# Antibody Fv designs against Csm2

The target is the CRISPR system Cms protein Csm2 from *Cardiobacterium hominis*.

Target sequence: MNVNLKDIQLQAPLQANIFSDIAARAAEDISQNKEQNKASQIRKYYDELLLWHNKIQQEQGDEARQKKYHDAAPFIQMLKAKVAYARGRKSGGKTLLDDNFVAIFNRLIDQISDPATLKNAKLFFEAMLGYRKAYETKNS

Starting Fv, with each chain numbered sequentially: VH: QVQLLESGAELARPGASVKLSCKASGYDFSLFLTQWVRQRPGQGLEWIGAILPRFGIIRYSQKFKGKATLTADTSSSTASMQLSSLASEDSAVYYCARRSYRSDYWGQGTSVTVSS VL: DIQMTQSPSSLSASLGGKVTITCKANQDVNKDLAWYQHKPGKGPRLLIYYSSNLASGISSRFSGSGSGRDYSFSISNLEPEDAATYYCLQYYYFPYTFGGGTKLEIK

Folding the sequences together gives this model.
Amino acid sequence: MNVNLKDIQLQAPLQANIFSDIAARAAEDISQNKEQNKASQIRKYYDELLLWHNKIQQEQGDEARQKKYHDAAPFIQMLKAKVAYARGRKSGGKTLLDDNFVAIFNRLIDQISDPATLKNAKLFFEAMLGYRKAYETKNS
Amino acid sequence: QVQLLESGAELARPGASVKLSCKASGYDFSLFLTQWVRQRPGQGLEWIGAILPRFGIIRYSQKFKGKATLTADTSSSTASMQLSSLASEDSAVYYCARRSYRSDYWGQGTSVTVSS
Amino acid sequence: DIQMTQSPSSLSASLGGKVTITCKANQDVNKDLAWYQHKPGKGPRLLIYYSSNLASGISSRFSGSGSGRDYSFSISNLEPEDAATYYCLQYYYFPYTFGGGTKLEIK
């Protein structure tokens, strides 16, 4: 795997290249097999993070956001189980997700502990999807 | 294809300001870090700062805080750098660049000449 | 700001030879170190990223190595077009910082 999972650190202060070179390495790692980690299969996990981020950001003030985060935390953590299930599922003889995606996603979820780290996880995932798309355009 | 086109040469007097532009094409401008670098005559490369619009990142070298102001217009895919309080030591070629994982893209350079 | 100490500042070598340039950071930069070639009248050209990876379209005559604070860059089978100034760049911490440069002349 090109990315070192330890380099994915979502607590401030952030590394200069967290949403650039680090996210791009992760994007390459999830793009190793065209039959796995399809956009339709991975975008829904991004959409779940975005949904929770948006719900928390609707609260007024840091205390209310933190309380909303505590309510949301079990459901955010449940995404690891959903990804593990999708890794065990097959379509056309191949699993829907590969080990690289699962490792990177679990690292993101493990780094989430508050509204700020949730936001950074969502931003990292967004960057990773963006770089994956850019690689597809460059190769065509 | 990825391209960065910089604005034309500038001639300025000491104390003036200039605004350099860097128009990007061929990629999602807001998603990539645009950096600014200069080289004074007979000197090495100096990193000035960078902007990453999607993620709200704007950063400066300590030397250029107060001298350079970076902005970006995502609707026109244009990065800009304003240089203020120009002095003779600000005479240089200024580059914009998109840093990519496996490759870079650089503008052609903009010459700024500050003379009394 | 991270300080990058690049050595030597200038270098002279023969066609077909090999040269090695070093950069030392004053802090661990975690392999987020690039090597650039810069010729007068042109923009810089990325040769090596992430300490040892060849940039797209770059000859394997260029190589890089290192980790932590200590990084090396080599050019083998020197050609006339290799005459240039070479810079390391750390991009692990903002602000990014260049080394002082190494001017390479080909005899």
């Amino acid at each position: 795997m090109n990315v070192n999972l330890k380099d994915i650190q979502l607590q401030a202060p952030l590394q200069a290249n967290i949403f650039s070179d680090i996210a791009a390495r992760a994007a390459e790692d999830i793009s190793q097999n065209k039959e796995q980690n399809k956009a339709s299969q991975i975008r829904k996990y991004y959409d779940e993070l975005l949904l929770w981020h948006n719900k928390i950001q609707q609260e007024q003030g840091d205390e209310a956001r933190q309380k909303k985060y505590h309510d949301a935390a079990p459901f955010i953590q449940m995404l690891k189980a959903k990804v593990a299930y999708a890794r065990g599922r097959k379509s056309g003889g191949k699993t829907l997700l590969d080990d690289n995606f699962v490792a990177i996603f679990n690292r993101l979820i493990d780094q989430i502990s508050d509204p700020a780290t949730l936001k950074n996880a969502k931003l990292f995932f967004e960057a990773m999807l963006g770089y994956r798309k850019a690689y597809e355009t460059k190769n065509s | 294809q990825v391209q960065l086109l910089e604005s034309g040469a500038e001639l300025a007097r000491p104390g003036a300001s200039v605004k350099l532009s860097c128009k990007a094409s061929g990629y999602d401008f807001s998603l990539f870090l645009t950096q600014w670098v200069r080289q004074r005559p007979g000197q090495g490369l100096e990193w000035i700062g960078a902007i990453l619009p999607r993620f709200g990142i704007i950063r400066y070298s300590q030397k250029f805080k107060g001298k350079a102001t970076l902005t970006a217009d995502t609707s026109s895919s244009t990065a800009s750098m304003q240089l203020s309080s120009l002095a003779s030591e600000d005479s240089a070629v200024y580059y914009c660049a998109r840093r990519s994982y496996r490759s870079d893209y650089w503008g052609q350079g903009t010459s700024v000449t500050v003379s009394s | 700001d991270i300080q990058m100490t690049q050595s030597p500042s200038s270098l002279s070598a023969s066609l077909g030879g090999k040269v090695t340039i070093t950069c030392k950071a004053n802090q661990d930069v975690n392999k987020d170190l690039a090597w650039y070639q810069h010729k007068p009248g042109k923009g810089p050209r990325l040769l090596i990223y992430y300490s040892s990876n060849l940039a797209s379209g770059i000859s394997s005559r260029f190589s890089g190595s290192g980790s932590g604070r200590d990084y090396s860059f080599s050019i083998s089978n020197l050609e006339p077009e290799d005459a240039a100034t070479y810079y390391c760049l750390q991009y692990y911490y903002f602000p990014y910082t260049f080394g002082g440069g190494t001017k390479l002349e080909i005899k």

All structures and binding outcomes described here are predicted computationally rather than measured.

## The light chain and the target loop

The first design has asparagine in place of light Asp32 and leucine in place of light Tyr92, and it ranks better than the starting Fv. In CDR-L1, Asp32 forms a salt bridge with target Arg25 and a hydrogen bond to Asn17, whereas neutral Asn32 only grazes the target. In CDR-L3, Leu92 gives up tyrosine's hydrogen bond to target Gln15 but still rests against that residue and keeps the backbone hydrogen bond with Ala16. These losses do not explain the gain, which may come from new contacts elsewhere: heavy Tyr101 with target Asp21, and light Tyr93 with Leu14. This design becomes the reference, against which later edits are made and compared.

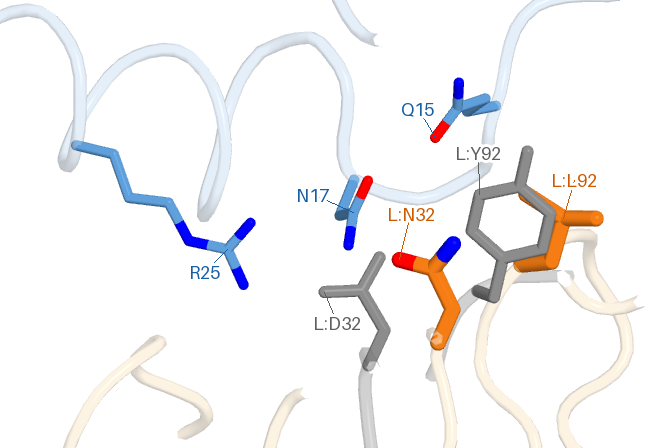
Light Leu92 and Asn32 in place of Tyr92 and Asp32 near target Gln15, Asn17 and Arg25, with old side chains gray, new ones orange and target residues blue. The close-ups each come from a single predicted structure, whose polar contacts are dashed; the discussion ignores those that don't recur across predictions.

With proline in place of light Leu92, the design ranks far lower, and no reliable binding arrangement emerges. Proline has no amide hydrogen and restricts the backbone, so it plausibly disrupts the main-chain pairing with target Ala16 that both tyrosine and leucine support.

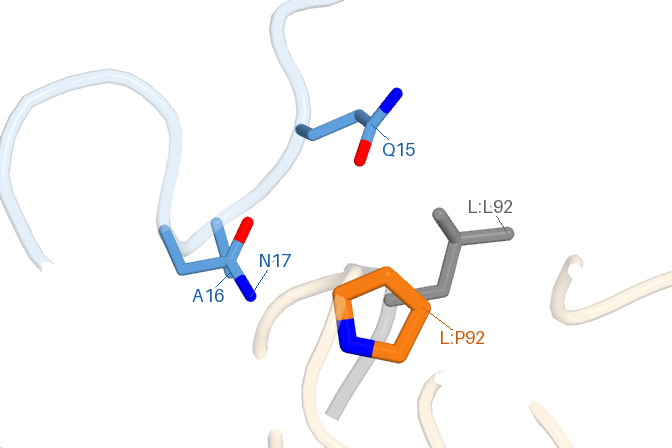
Proline in place of light Leu92, overlaid on the reference pose near target Gln15, Ala16 and Asn17.

## The heavy-chain loops and their light-chain neighbors

Phenylalanine in place of heavy Leu52, in CDR-H2, leaves the ranking essentially unchanged. The larger ring lies against target Phe19 and Ser20, which leucine scarcely reaches. Heavy Tyr101 meanwhile loses its hold on target Asp21, perhaps offsetting the added packing. The edit is not kept.

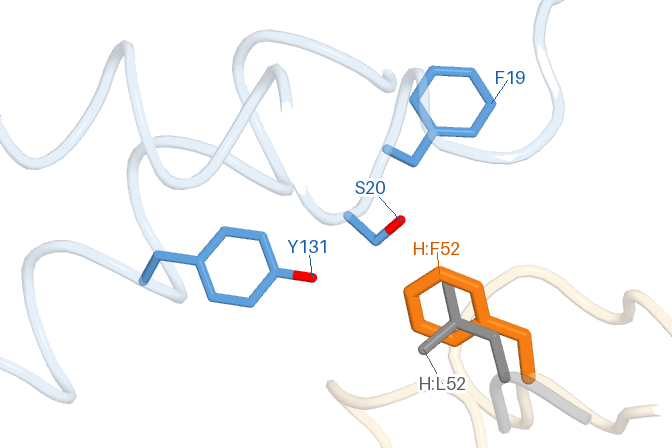
Phenylalanine in place of heavy Leu52, with target Phe19, Ser20 and Tyr131.

The next design combines leucine in place of heavy Tyr101 with methionine in place of light Phe94, and the calculation strongly disfavors it. Its position on the target is uncertain. In the reference, Tyr101 of CDR-H3 lies along a target helix, covering Asp21, Ala24 and Arg25, and hydrogen bonds to Glu28, while Phe94 of CDR-L3 covers Ala16. Leucine offers neither a flat ring nor a polar group, but either edit could be responsible.

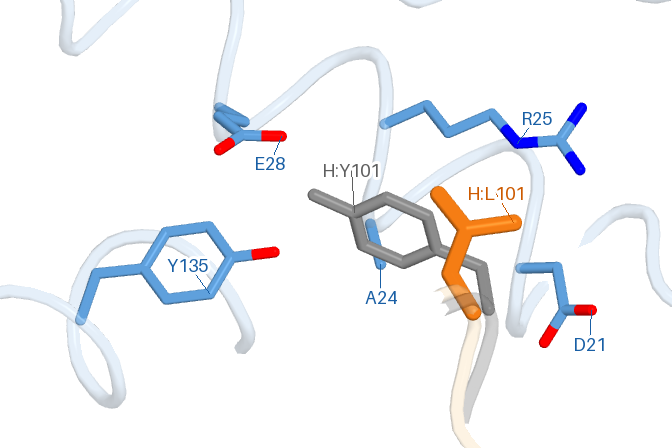
Leucine in place of heavy Tyr101, overlaid on the reference pose near target Asp21, Ala24, Arg25 and Glu28.

Leucine in place of heavy Phe55, together with threonine in place of light Tyr93, also ranks much worse. Phe55 of CDR-H2 spans target Phe19 and the helical residues Glu126 and Ala127, whereas leucine reaches only Phe19. In CDR-L3, the short threonine loses tyrosine's packing on target Leu14 and Gln15. Reduced coverage at either site may account for the drop.

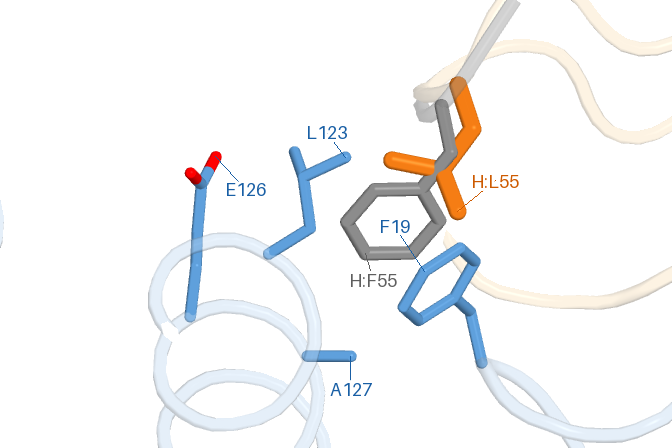
Leucine in place of heavy Phe55, with target Phe19, Leu123, Glu126 and Ala127.

A design with asparagine in place of light Tyr50 and methionine in place of light Phe94 is expected to be a much weaker binder, and it yields no dependable pose. Tyr50, in CDR-L2, only brushes target Asp7 and Arg25 in the reference. Both designs containing Met94 lose their pose, which casts suspicion on removing the ring over target Ala16, although neither design isolates that edit.

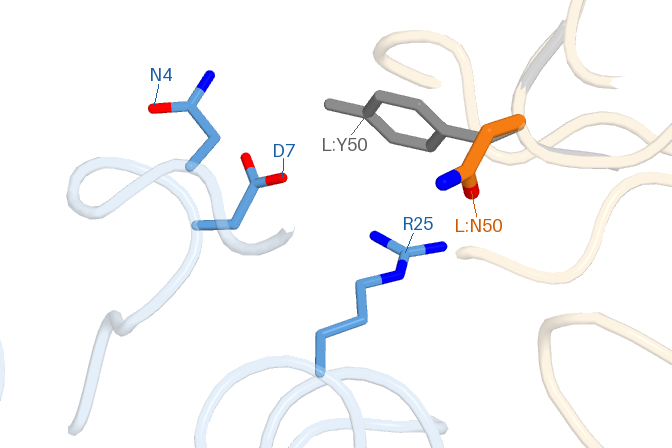
Asparagine in place of light Tyr50, overlaid on the reference pose near target Asn4, Asp7 and Arg25.

With tyrosine in place of heavy Phe55 and leucine in place of light Tyr93, the ranking falls steeply. Tyr55 appears well accommodated, lying against target Phe19, Leu123 and Ala127 and hydrogen bonding to the Ala127 backbone. Leu93, like threonine before it, makes only marginal contact with the target loop. Heavy Tyr101 also loses its backbone hydrogen bond to Asp21 in both designs. Loss of Tyr93 is a plausible shared cause, though a penalty for Tyr55 cannot be excluded.

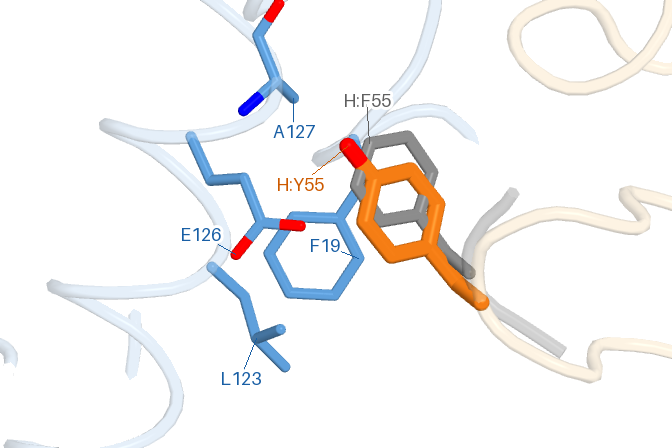
Tyrosine in place of heavy Phe55, with target Phe19, Leu123, Glu126 and Ala127.

Asparagine in place of both heavy Arg102 and light Tyr96 is heavily disfavored by the calculation. Arg102, in CDR-H3, forms a salt bridge with target Glu28, while the shorter, uncharged asparagine finds no stable partner. In CDR-L3, Asn96 retains little of tyrosine's contact with target Ala16. A new salt bridge between heavy Arg54 and target Glu126 evidently does not compensate.

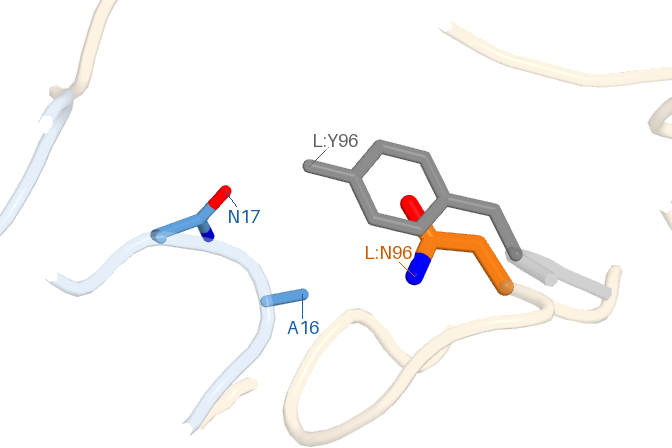
Asparagine in place of light Tyr96, with target Ala16 and Asn17.

Proline in place of heavy Phe55, paired with alanine in place of light Leu92, ranks far below the reference. Pro55 touches target Phe19 and Leu123 but not Glu126 or Ala127. Ala92 preserves the backbone bond with Ala16 but no longer covers Gln15. Both smaller side chains give up packing, and their effects cannot be separated.

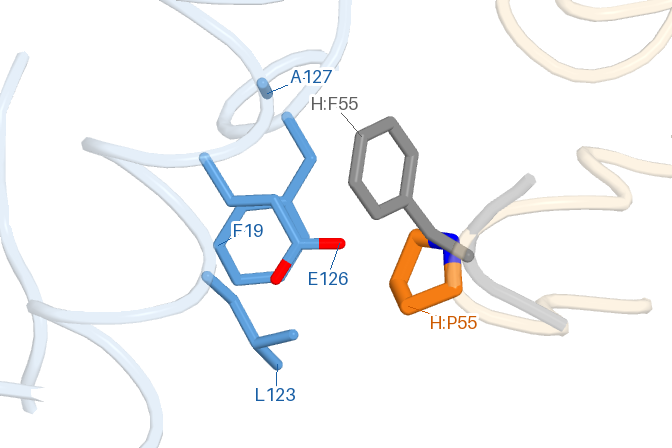
Proline in place of heavy Phe55, with target Phe19, Leu123, Glu126 and Ala127.

The design with threonine in place of heavy Tyr101 and aspartate in place of light Asn32 ranks much lower, and its pose cannot be established. Asn32 contributes little contact, and aspartate at this position is compatible with a bound pose in the starting Fv. The likelier cause is therefore threonine, which is too short to reproduce tyrosine's reach from target Asp21 to Glu28.

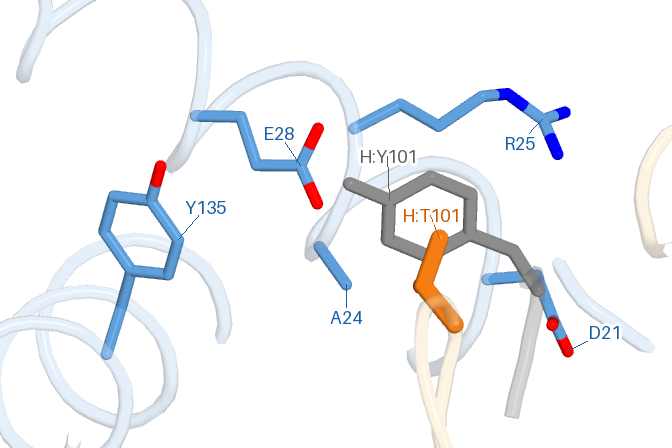
Threonine in place of heavy Tyr101, overlaid on the reference pose near target Asp21, Ala24, Arg25 and Glu28.

## Around target Ala16, Ser20 and Tyr131

Histidine in place of heavy Ser100, in CDR-H3, is favored by the calculation. Serine only skims target Asp21, whereas the imidazole ring reaches a second helix, settling against Tyr131 and hydrogen bonding to Tyr135. A side chain that is both aromatic and polar appears to suit these tyrosines. The gain belongs to this single edit, and the design becomes the reference.

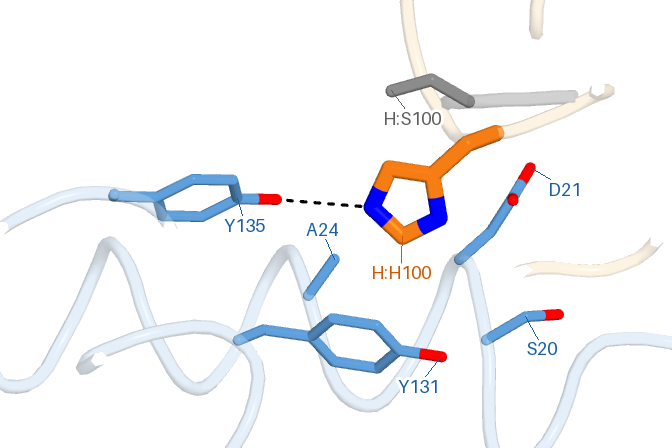
Histidine in place of heavy Ser100, with target Ser20, Asp21, Tyr131 and Tyr135.

Leucine in place of light Tyr96 ranks about level with the reference. Contact with target Ala16 becomes slight, while light Tyr91 gains packing against Asn17. The ring at position 96 thus seems dispensable, suggesting that the earlier double asparagine design suffers from losing heavy Arg102 or from the polarity of Asn96. The reference keeps Tyr96.

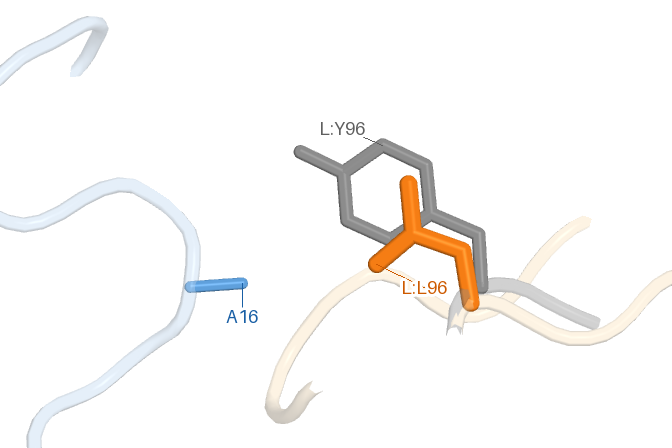
Leucine in place of light Tyr96, with target Ala16.

With arginine in place of heavy Ile57 and histidine in place of heavy Tyr101, the ranking again hardly moves. In CDR-H2, Arg57 trades a faint contact with target Phe19 for hydrogen bonds to the backbone of Gln15 and Ala16, while light Tyr93 loses its packing on that loop. His101 reproduces tyrosine's contacts, including the hydrogen bonds to Asp21 and Glu28. Set beside the leucine and threonine results, this suggests that position 101 needs a flat, polar ring. Neither edit is carried forward.

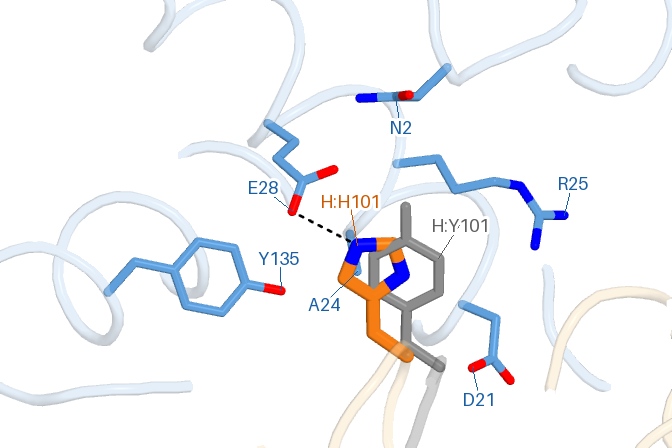
Histidine in place of heavy Tyr101, with target Asp21, Ala24, Arg25 and Glu28.

Phenylalanine in place of both heavy Leu33 and heavy Leu52 ranks higher. Neither leucine maintains contact with the target in the reference. Phe33, in CDR-H1, now lies against target Ser20, while Phe52 lightly touches Phe19 and Tyr131. Heavy Ile57 gains packing on Phe19, and His100 gains Ser20 but loses its bond to Tyr135. Phe52 alone is neutral in an earlier background, so the benefit probably comes from Phe33 or from the two rings together. Both edits are kept.

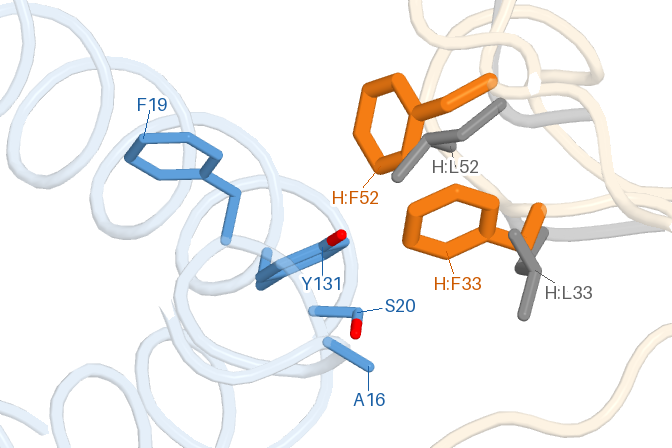
Phenylalanine in place of heavy Leu33 and Leu52, with target Ala16, Phe19, Ser20 and Tyr131.

## What the predictions favor

This design is the best overall, ranking far above the starting Fv with a confidently predicted interface. It carries heavy Phe33, Phe52 and His100 and light Asn32 and Leu92.

Final sequence: VH: QVQLLESGAELARPGASVKLSCKASGYDFSLFFTQWVRQRPGQGLEWIGAIFPRFGIIRYSQKFKGKATLTADTSSSTASMQLSSLASEDSAVYYCARRHYRSDYWGQGTSVTVSS VL: DIQMTQSPSSLSASLGGKVTITCKANQDVNKNLAWYQHKPGKGPRLLIYYSSNLASGISSRFSGSGSGRDYSFSISNLEPEDAATYYCLQYLYFPYTFGGGTKLEIK

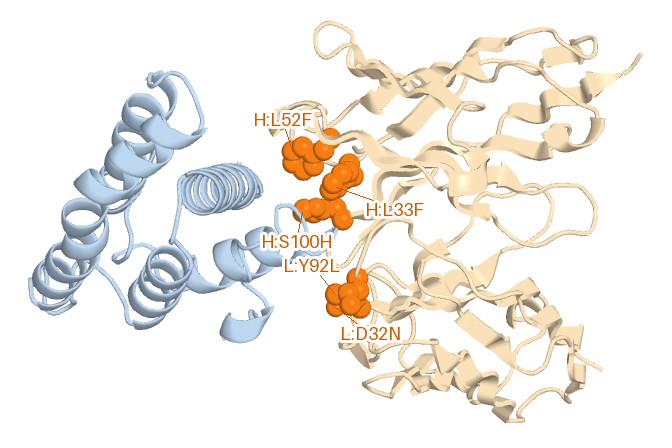
The final complex, with the target pale blue, the binder pale orange and side chains that differ from the start as orange spheres.

Along the target helix from Asp21 to Glu28, the predictions favor a polar ring, tyrosine or histidine, at heavy 101, flanked by heavy Arg99 and Arg102, which pair with Asp21 and Glu28. Around target Phe19, Ser20 and the helix bearing Tyr131, they favor aromatic bulk: histidine at heavy 100, phenylalanines at heavy 33 and 52 together, and retention of heavy Phe55. Against the loop from Leu14 to Ala16, they favor a light residue 92 that covers Gln15 and pairs through its backbone, followed by the rings of Tyr93 and Phe94.

Proline at light 92 is the clearest edit to avoid. Replacing the rings at heavy 55 or 101, or light 50, 93 or 94, with nonaromatic side chains is also disfavored, as is removing heavy Arg102, although that evidence comes entirely from paired edits.